# Tuning a nanobody against an HPt domain from Aliidiomarina

The target was an HPt domain-containing protein from Aliidiomarina, and the sequence used may be just one domain of it. The site was a mostly helical surface, with hydrophobic side chains set among small polar ones. The binder was a 125-residue nanobody. All structures and binding effects here came from computer modelling, with nothing measured experimentally.

Target sequence: MQGKDAQLDTELLQQYVEILGKEGIAASFITFESMCPQYLQELHGLMGLENETAIRQCAHKMKGSCRSLGFIRLGQSMEVIEKEQWTMAQLEARVSAWGPMMHEDIAAAKAWLANQT

Starting nanobody: QVQLVESGGGVVQPGRSLRLSCAASGSIGSILFVGWYRQAPGKQRELVASIFVAIGSKNYADSVKGRFTISRDNSKNTMYLQMNSLKPEDTAVYYCYALVDDDDDGDSGYGDLYWGQGTQVTVSS

Folding the sequences together gives this model.
């Protein structure tokens, strides 16, 4: 069982490899990677408007995308935005940290997949 | 939990079309991955088509690419399989399935598989 702070849910990803083969899950990582700039642009726009309800809704959507592909800590970070109390400064810090973390975790997922036979 | 009900199976001639439906009920917001498997007599179960729900990416078995199309109608919680140019080798029981987050509030990232009861598709002259 993967912990809350892990990068990847490798048990879930192994399930996907069995169902889809490596090419199937690889295509999904590429789709997720292409969605992330749109998510961040949407979040930044909502932060500029200080629209807390819409920010939480966007985080909920991002959390779902992360969890569906086994991105544990990326999803956990969005859950904090969705469900916890925060200041705008805390929100800005979290969103700023999420971008680099997302690049790191996508790279880790691709590397993990390349090592599967 | 999630319940899946298939419909749309039947007996058709080669070259014709069918559309299968899979209606989902229960904890729909926790569904991660949905799709169709089929099992022909004496054969192992075969993945046909699938969708990652949150990101929308689709996958197809090589044997059905270009002939079958998977789709979802989010407003009806219904998944479809459009099957064109049917061949005798497409004869099978078709099952919809879903990989579902096992926590109702969506906090868990791990899933359980749910299956429908299946719908028979028979392609014969």
């Amino acid at each position: 069982m993967q912990g809350k702070d892990a990068q990847l849910d490798t048990e879930l990803l192994q399930q996907y490899v069995e169902i889809l083969g490596k090419e199937g899950i690889a295509a999904s990582f590429i789709t997720f990677e292409s969605m992330c700039p749109q998510y961040l642009q949407e979040l930044h726009g909502l932060m500029g408007l200080e629209n807390e309800t819409a920010i939480r809704q966007c985080a909920h959507k991002m959390k779902g995308s992360c969890r569906s592909l086994g991105f544990i800590r990326l999803g956990q970070s969005m859950e904090v935005i969705e469900k916890e109390q925060w200041t705008m400064a805390q929100l800005e810090a979290r969103v700023s940290a999420w971008g680099p973390m997302m690049h790191e975790d996508i790279a880790a997922a691709k590397a993990w997949l390349a090592n599967q036979t | 939990q999630v319940q899946l009900v298939e419909s749309g199976g039947g007996v058709v001639q080669p070259g014709r079309s069918l559309r299968l439906s899979c209606a989902a009920s229960g904890s729909i917001g926790s569904i991660l991955f949905v799709g169709w498997y089929r099992q022909a007599p004496g054969k192992q179960r075969e993945l046909v088509a699938s969708i990652f729900v949150a990101i929308g990416s689709k996958n197809y078995a090589d044997s059905v690419k270009g002939r079958f199309t998977i789709s979802r109608d989010n407003s009806k919680n219904t998944m479809y399989l459009q099957m064109n140019s049917l061949k005798p080798e497409d004869t099978a029981v078709y099952y919809c399935y879903a990989l579902v987050d096992d926590d109702d509030d969506g906090d868990s990232g791990y899933g359980d598989l749910y299956w429908g009861q299946g719908t028979q598709v028979t392609v014969s002259s």

Numbering runs sequentially along each chain rather than following an antibody scheme. In the starting model, the binder's F33 in CDR1 lay against target Y16, I19 and L20. From CDR2, F52 reached target Y16, L20, I25, S28 and L69, while I55 met target S28, T31, M35, S65 and L69. In CDR3, L99 touched target L12 and Y16. Each candidate was made from the best design so far and compared with it.

## V34T/G111R

The first candidate, V34T/G111R, was predicted to bind better than the starting nanobody. Binder position 34 in CDR1 had no lasting contact with the target as either valine or threonine. G111 in CDR3 had none either, but the arginine formed a salt bridge with target D9 and leaned against target L12.

Arginine suits such a spot, since its charged tip can pair with a carboxylate while its aliphatic stem covers a hydrophobic neighbour. It was the likelier source of the gain, though the mutations were not tested separately. Both were carried forward.

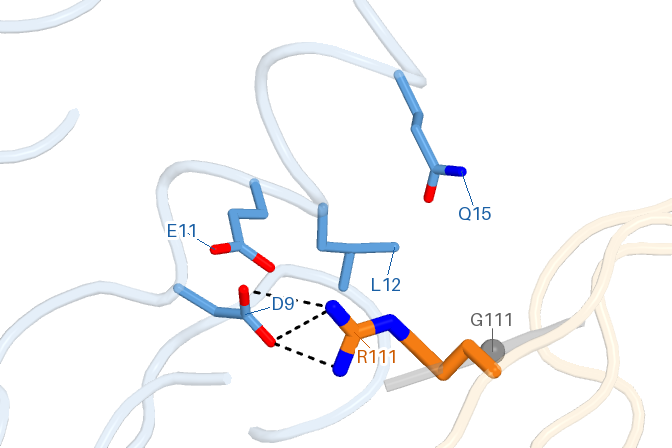
G111R near target D9, E11, L12 and Q15, with the old side chain in gray, the new one in orange and target residues in blue. Dashes in these pictures mark polar contacts in a single prediction; a bond that most other predictions lack is treated as absent in the text.

## L99F

Predicted binding improved again with L99F. In the preceding model, this CDR3 leucine touched only target Y16, whereas the phenylalanine spanned target Q15, Y16 and I19. Nearby, the binder's R111 gained a hydrogen bond to target Q15, and its L113 reached target I19.

The broad ring probably covered this stretch of helix more fully than leucine could. F99 joined the best design so far.

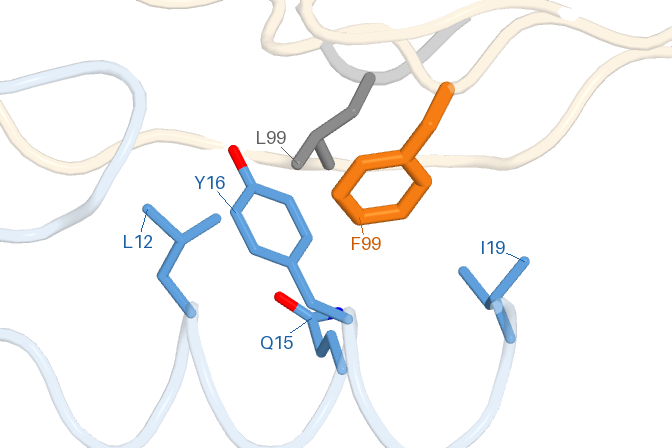
L99F beside target L12, Q15, Y16 and I19.

## A54Q/S57L

The CDR2 pair A54Q/S57L was predicted to bind worse. The binder's A54 had only grazed the target, and glutamine settled against target G64 and S68, with a backbone hydrogen bond to target S65. Binder S57 had hydrogen-bonded to target S28 and touched T31. Leucine gave up both interactions, lying against target A27 and S28 instead.

The binder also lost its links from R111 to target Q15 and from L113 to target I19. A bulky nonpolar group may have been a poor match for the small residues opposite position 57, but neither mutation was isolated. The pair was dropped.

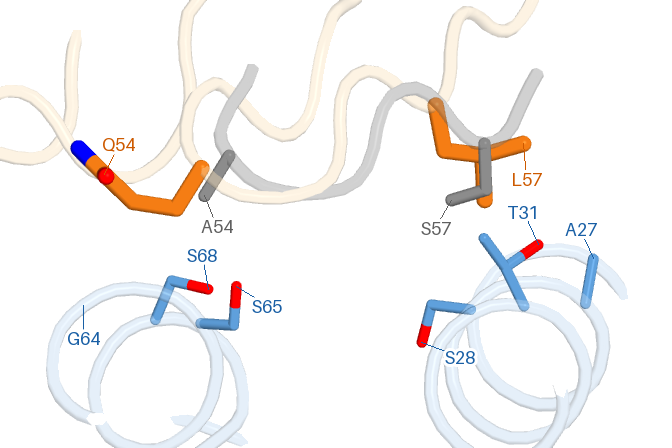
A54Q/S57L with target A27, S28, T31, G64, S65 and S68.

## F52D/F99P

With F52D/F99P, the nanobody was predicted to bind far worse. It adopted a different pose, in which binder D52 had left the phenylalanine's hydrophobic surroundings to touch target M35 and hydrogen-bond to target Y39 and S65. Binder P99 met target Y16 and S68, no longer reaching Q15 or I19.

Burying a carboxylate among nonpolar residues is costly, and proline restricts the backbone while offering little surface. Either could have upset the original pose, and neither was kept.

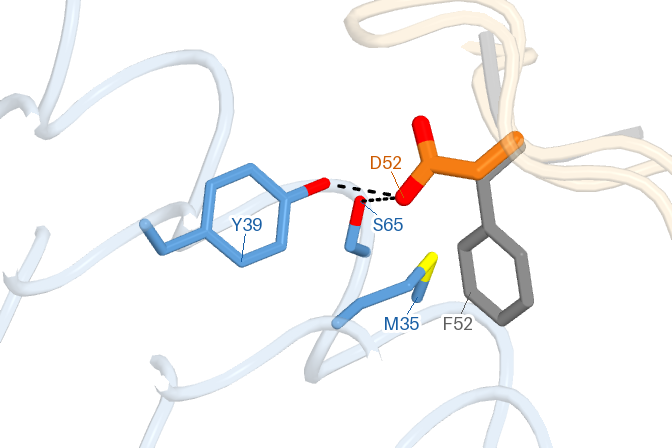
F52D with target M35, Y39 and S65, the old binder overlaid on the new pose.

## F52P/L113S

F52P/L113S was also predicted to bind far worse, and was discarded. The binder could not be placed reliably on the target, so no new contacts could be read. The mutations removed the binder's F52 ring from its hydrophobic patch and the L113 side chain from target I19. Proline may also have distorted CDR2, though that is only an inference.

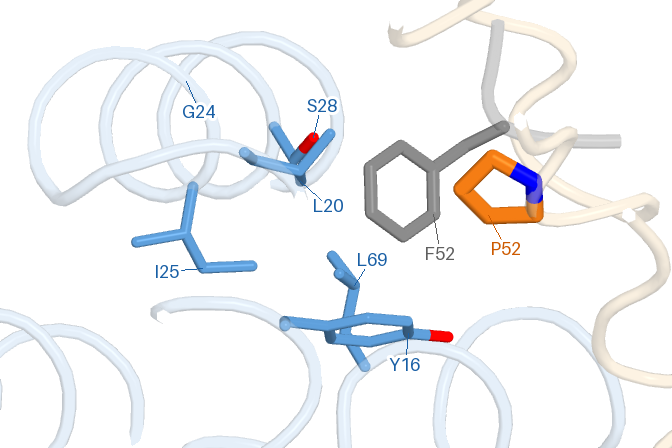
F52P with target Y16, L20, G24, I25, S28 and L69.

## L113I

Predicted binding was worse for L113I. The binder's leucine had rested against target I19, but isoleucine made no persistent contact with the target. Isoleucine branches closer to the backbone, which may have changed its reach or the local shape of CDR3. Binder F99 picked up target L12, evidently without compensating, and leucine stayed.

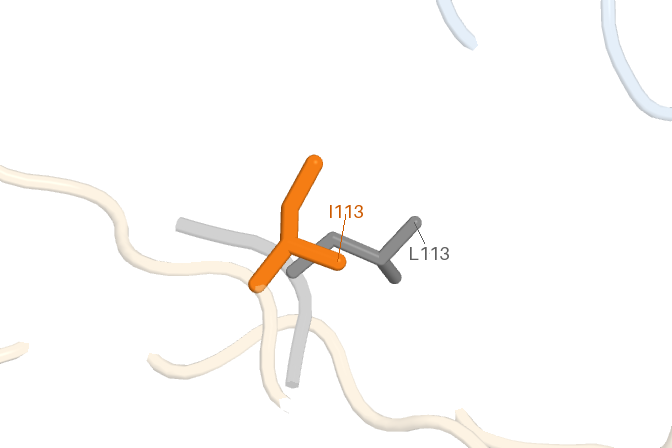
L113I, with the old binder overlaid on the new pose and no target residue near enough to draw.

## I55F/G106L

The candidate carrying I55F/G106L was predicted to bind worse. At binder position 55, phenylalanine retained target T31, M35, S65 and L69, and exchanged target S28 for F32. In CDR3, L106 reached target G64, R67 and S68, where glycine had made no lasting contact.

Against these additions, the binder's F52 and S57 lost some contact with target S28, and its D105 came close to target E79, a like charge. The larger ring may have displaced its CDR2 neighbours, or the leucine may have rearranged the acidic CDR3 loop. Both mutations were set aside.

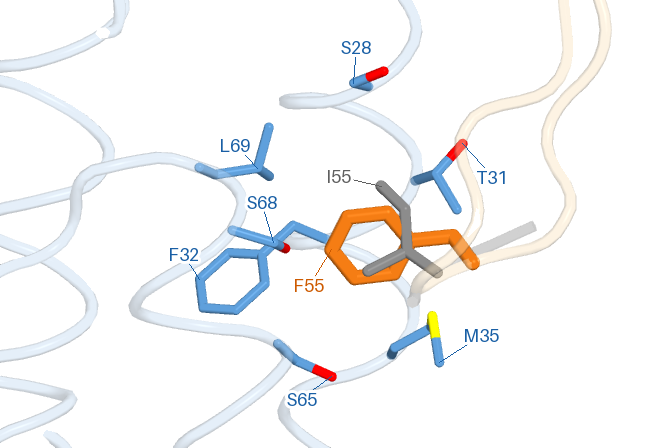
I55F among target S28, T31, F32, M35, S65, S68 and L69.

## F52Y/F99L

F52Y/F99L was predicted to bind far worse and was not retained. The pose shifted, and binder Y52 hydrogen-bonded to target S68 and the backbone of S65 while losing target Y16, L20 and I25. Binder L99 kept target Y16 and I19 but not Q15.

Reverting position 99 undid an earlier gain, so the tyrosine could not take all the blame. Still, its new hydrogen bonds appeared to be a poor exchange for the hydrophobic contacts it left behind.

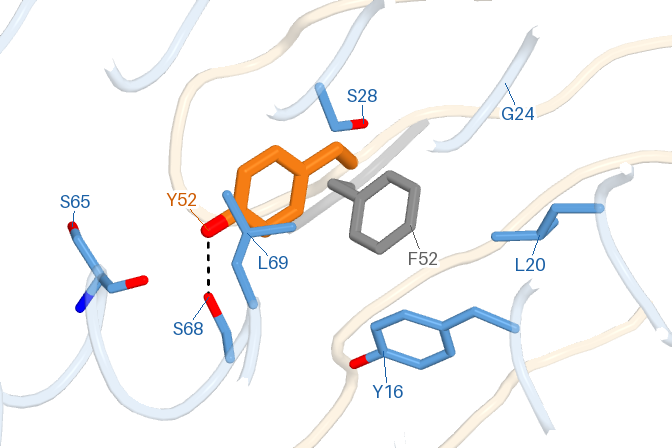
F52Y with target Y16, L20, G24, S28, S65, S68 and L69.

## F52L/R111T

Far worse binding was likewise predicted for F52L/R111T. In a shifted pose, binder L52 held on to only target L69 from the phenylalanine's former partners. Binder T111 still touched target L12, but the salt bridge to D9 and the hydrogen bond to Q15 were gone.

Leucine seemed too small to span the patch, and threonine is both short and uncharged. Their shares of the loss could not be separated, and the best design so far stood.

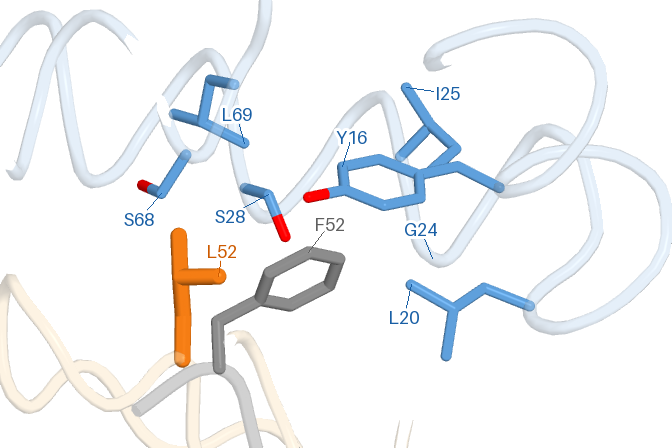
F52L facing target Y16, L20, G24, I25, S28, S68 and L69.

## F99L/R111G

Restoring two starting residues with F99L/R111G gave a candidate predicted to bind far worse. Binder L99 touched target L12 and Y16 but left Q15 and I19, and G111 made no sustained contact. The pose shifted, and a new salt bridge from binder D101 to target R67 did not make up the difference.

T34 was still present, which supported the view that the two CDR3 mutations had supplied most of the earlier gains. F99 and R111 remained in the design.

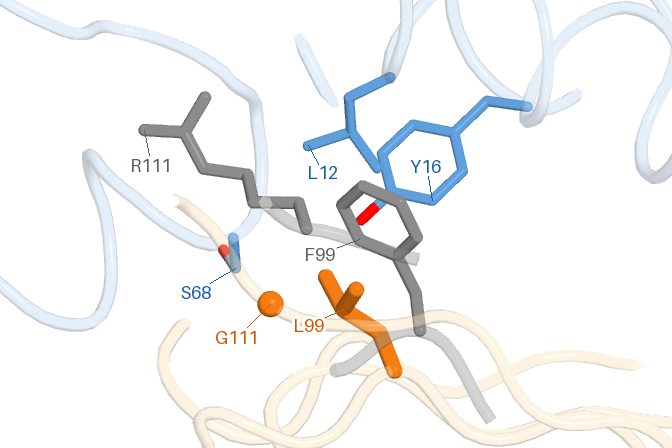
F99L/R111G with target L12, Y16 and S68, the old binder overlaid on the new pose.

## F99Y

Adding a hydroxyl through F99Y made predicted binding worse. The binder's tyrosine kept target Q15, Y16 and I19 and added L12. However, binder R111 lost target Q15, binder L113 lost target I19, and the binder's D105 and D107 approached the like-charged target E79.

The ring's own contacts did not explain the loss. The hydroxyl, which found no hydrogen-bond partner on the target, may have disturbed the surrounding loop. Phenylalanine was kept.

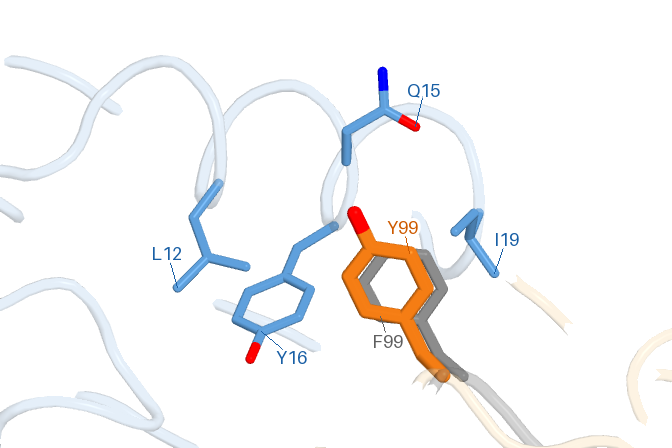
F99Y against target L12, Q15, Y16 and I19.

## F52T/R111V

The prediction for F52T/R111V was far worse binding. Binder T52 hydrogen-bonded to target S28 and touched L69, but no longer reached Y16, L20 or I25. Binder V111 preserved the contact with target L12 without the polar links to D9 and Q15. These short side chains apparently could not bridge what the originals had, and the candidate was dropped.

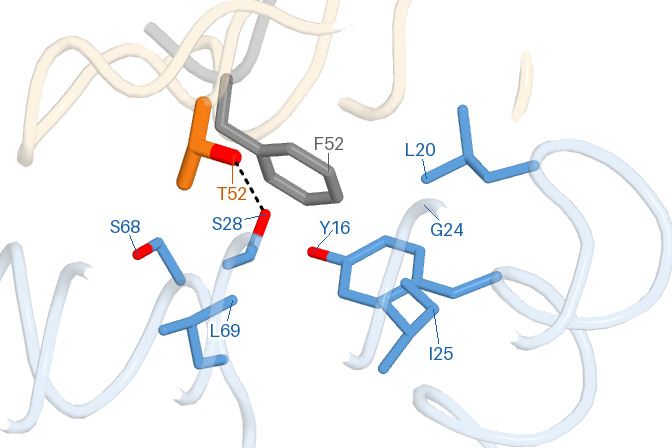
F52T with target Y16, L20, G24, I25, S28, S68 and L69.

## I55Y

On its own, I55Y was predicted to bind far worse. Like phenylalanine at this binder position, tyrosine traded target S28 for F32. It also hydrogen-bonded to target S68 and the backbone of S65, while binder R111 lost its hold on target Q15.

The contacts looked respectable and did not account for so large a drop. Since both aromatic replacements appeared in poorer candidates, the space may simply fit a compact aliphatic side chain better. I55 stayed.

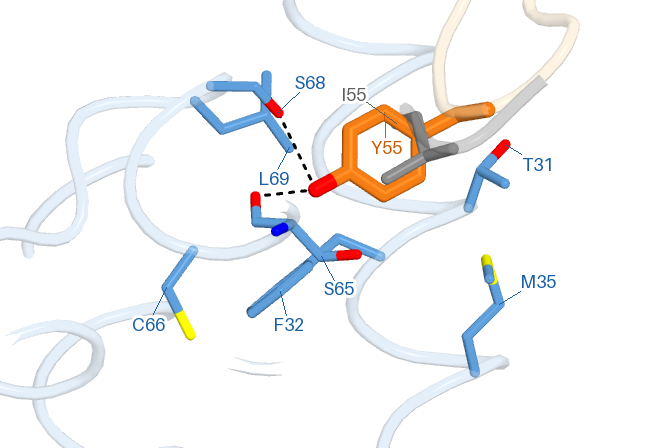
I55Y among target T31, F32, M35, S65, C66, S68 and L69.

## A54Q/Y97W

A54Q/Y97W left predicted binding essentially unchanged. Binder Q54 again lay against target G64 and S68. In CDR3, Y97 had only brushed target L20, and tryptophan made contact with target I19. Binder R111 once more lost target Q15.

The gains and losses may have cancelled. The result also hinted that S57L had been the more harmful partner in the earlier A54Q pair. Neither mutation was adopted.

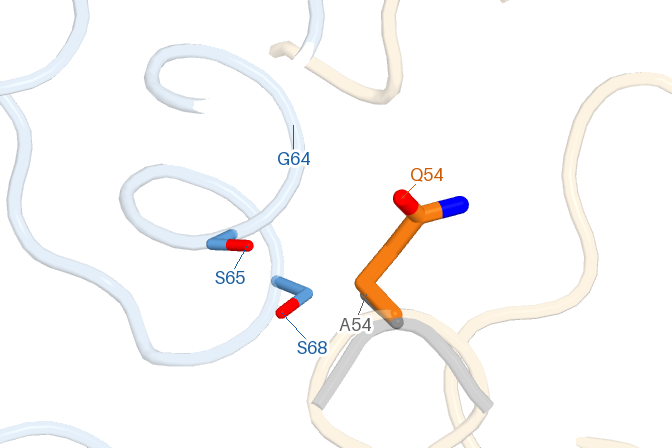
A54Q next to target G64, S65 and S68.

## S30G/F33L

The CDR1 pair S30G/F33L was predicted to bind better. Binder position 30 had no stable contact before or after, and L33 met the same target residues as F33 had: Y16, I19 and L20. Elsewhere, binder Y97 gained target I19 and F99 gained target L12, while the S57 hydrogen bond to target S28 and the L113 contact with target I19 disappeared.

Leucine may have kept the hydrophobic cover while leaving its neighbours more room, or glycine may have eased the loop's conformation. The contacts could not distinguish these possibilities. This became the best design so far.

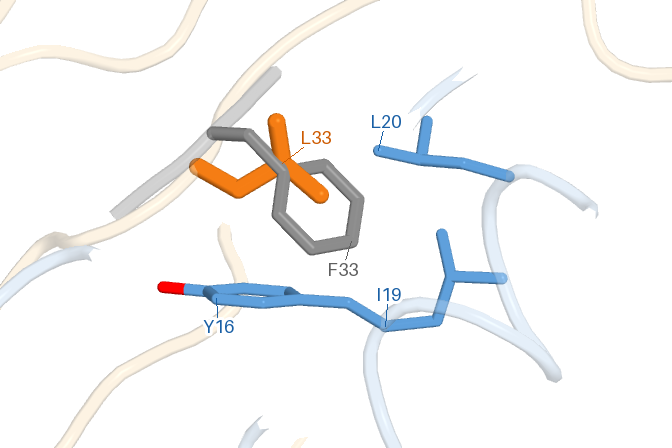
F33L against target Y16, I19 and L20.

## L33T/F52Y

Built on that design, L33T/F52Y was predicted to bind far worse. Binder T33 kept target Y16 but lost I19 and L20. Binder Y52 stayed with target Y16, L20, S28 and L69 this time, losing only I25. Both mutations brought hydroxyls to a largely nonpolar patch, and threonine also covered less of it, which plausibly explained the drop. Neither was kept.

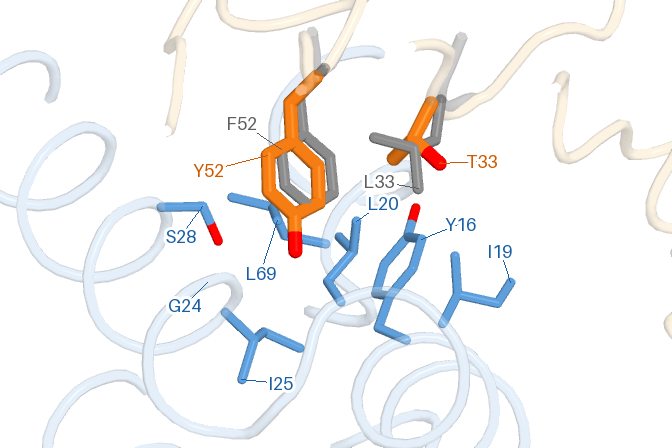
L33T/F52Y with target Y16, I19, L20, G24, I25, S28 and L69.

## The resulting design

The overall best design carried S30G/F33L/V34T/L99F/G111R. It was predicted to bind far better than the starting nanobody, and its interface was modelled with confidence.

Final sequence: QVQLVESGGGVVQPGRSLRLSCAASGSIGGILLTGWYRQAPGKQRELVASIFVAIGSKNYADSVKGRFTISRDNSKNTMYLQMNSLKPEDTAVYYCYAFVDDDDDGDSGYRDLYWGQGTQVTVSS

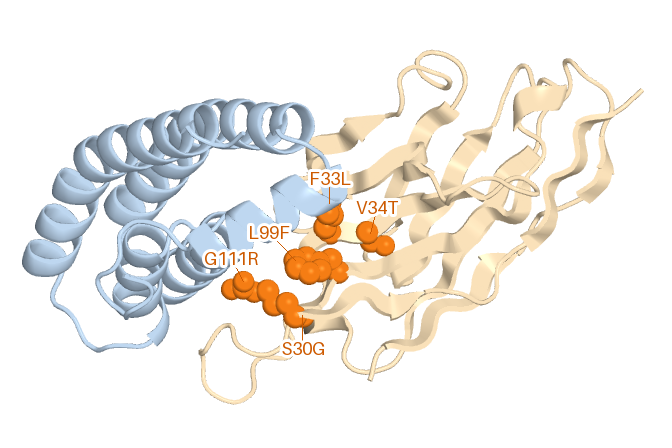
The whole final complex, with the target in pale blue, the binder in pale orange and side chains that differ from the start as orange spheres.

## What this target wants from a binder

The predictions favored continuous hydrophobic cover over target Y16, I19, L20, I25 and L69. Binder F52 appeared central: every candidate that replaced it was predicted to bind far worse, although each carried a second mutation. Beside it, position 33 did best with leucine, introduced together with G30. Position 55 favored isoleucine over an aromatic ring against target T31, M35 and L69.

In CDR3, the predictions favored phenylalanine at 99 over both leucine and tyrosine, lying along target L12, Q15, Y16 and I19. They also favored arginine at 111, long enough to cover target L12 and pair with D9. Leucine was preferred to isoleucine at 113, even though its target contact did not persist in the final model.

The predictions argued against added hydroxyls, charges or prolines in the hydrophobic centre, against shortening R111, and more tentatively against bulk at 57. New hydrogen bonds often accompanied worse predicted binding, so the safer course in these models was to preserve the nonpolar fit and add charge pairing at its edge.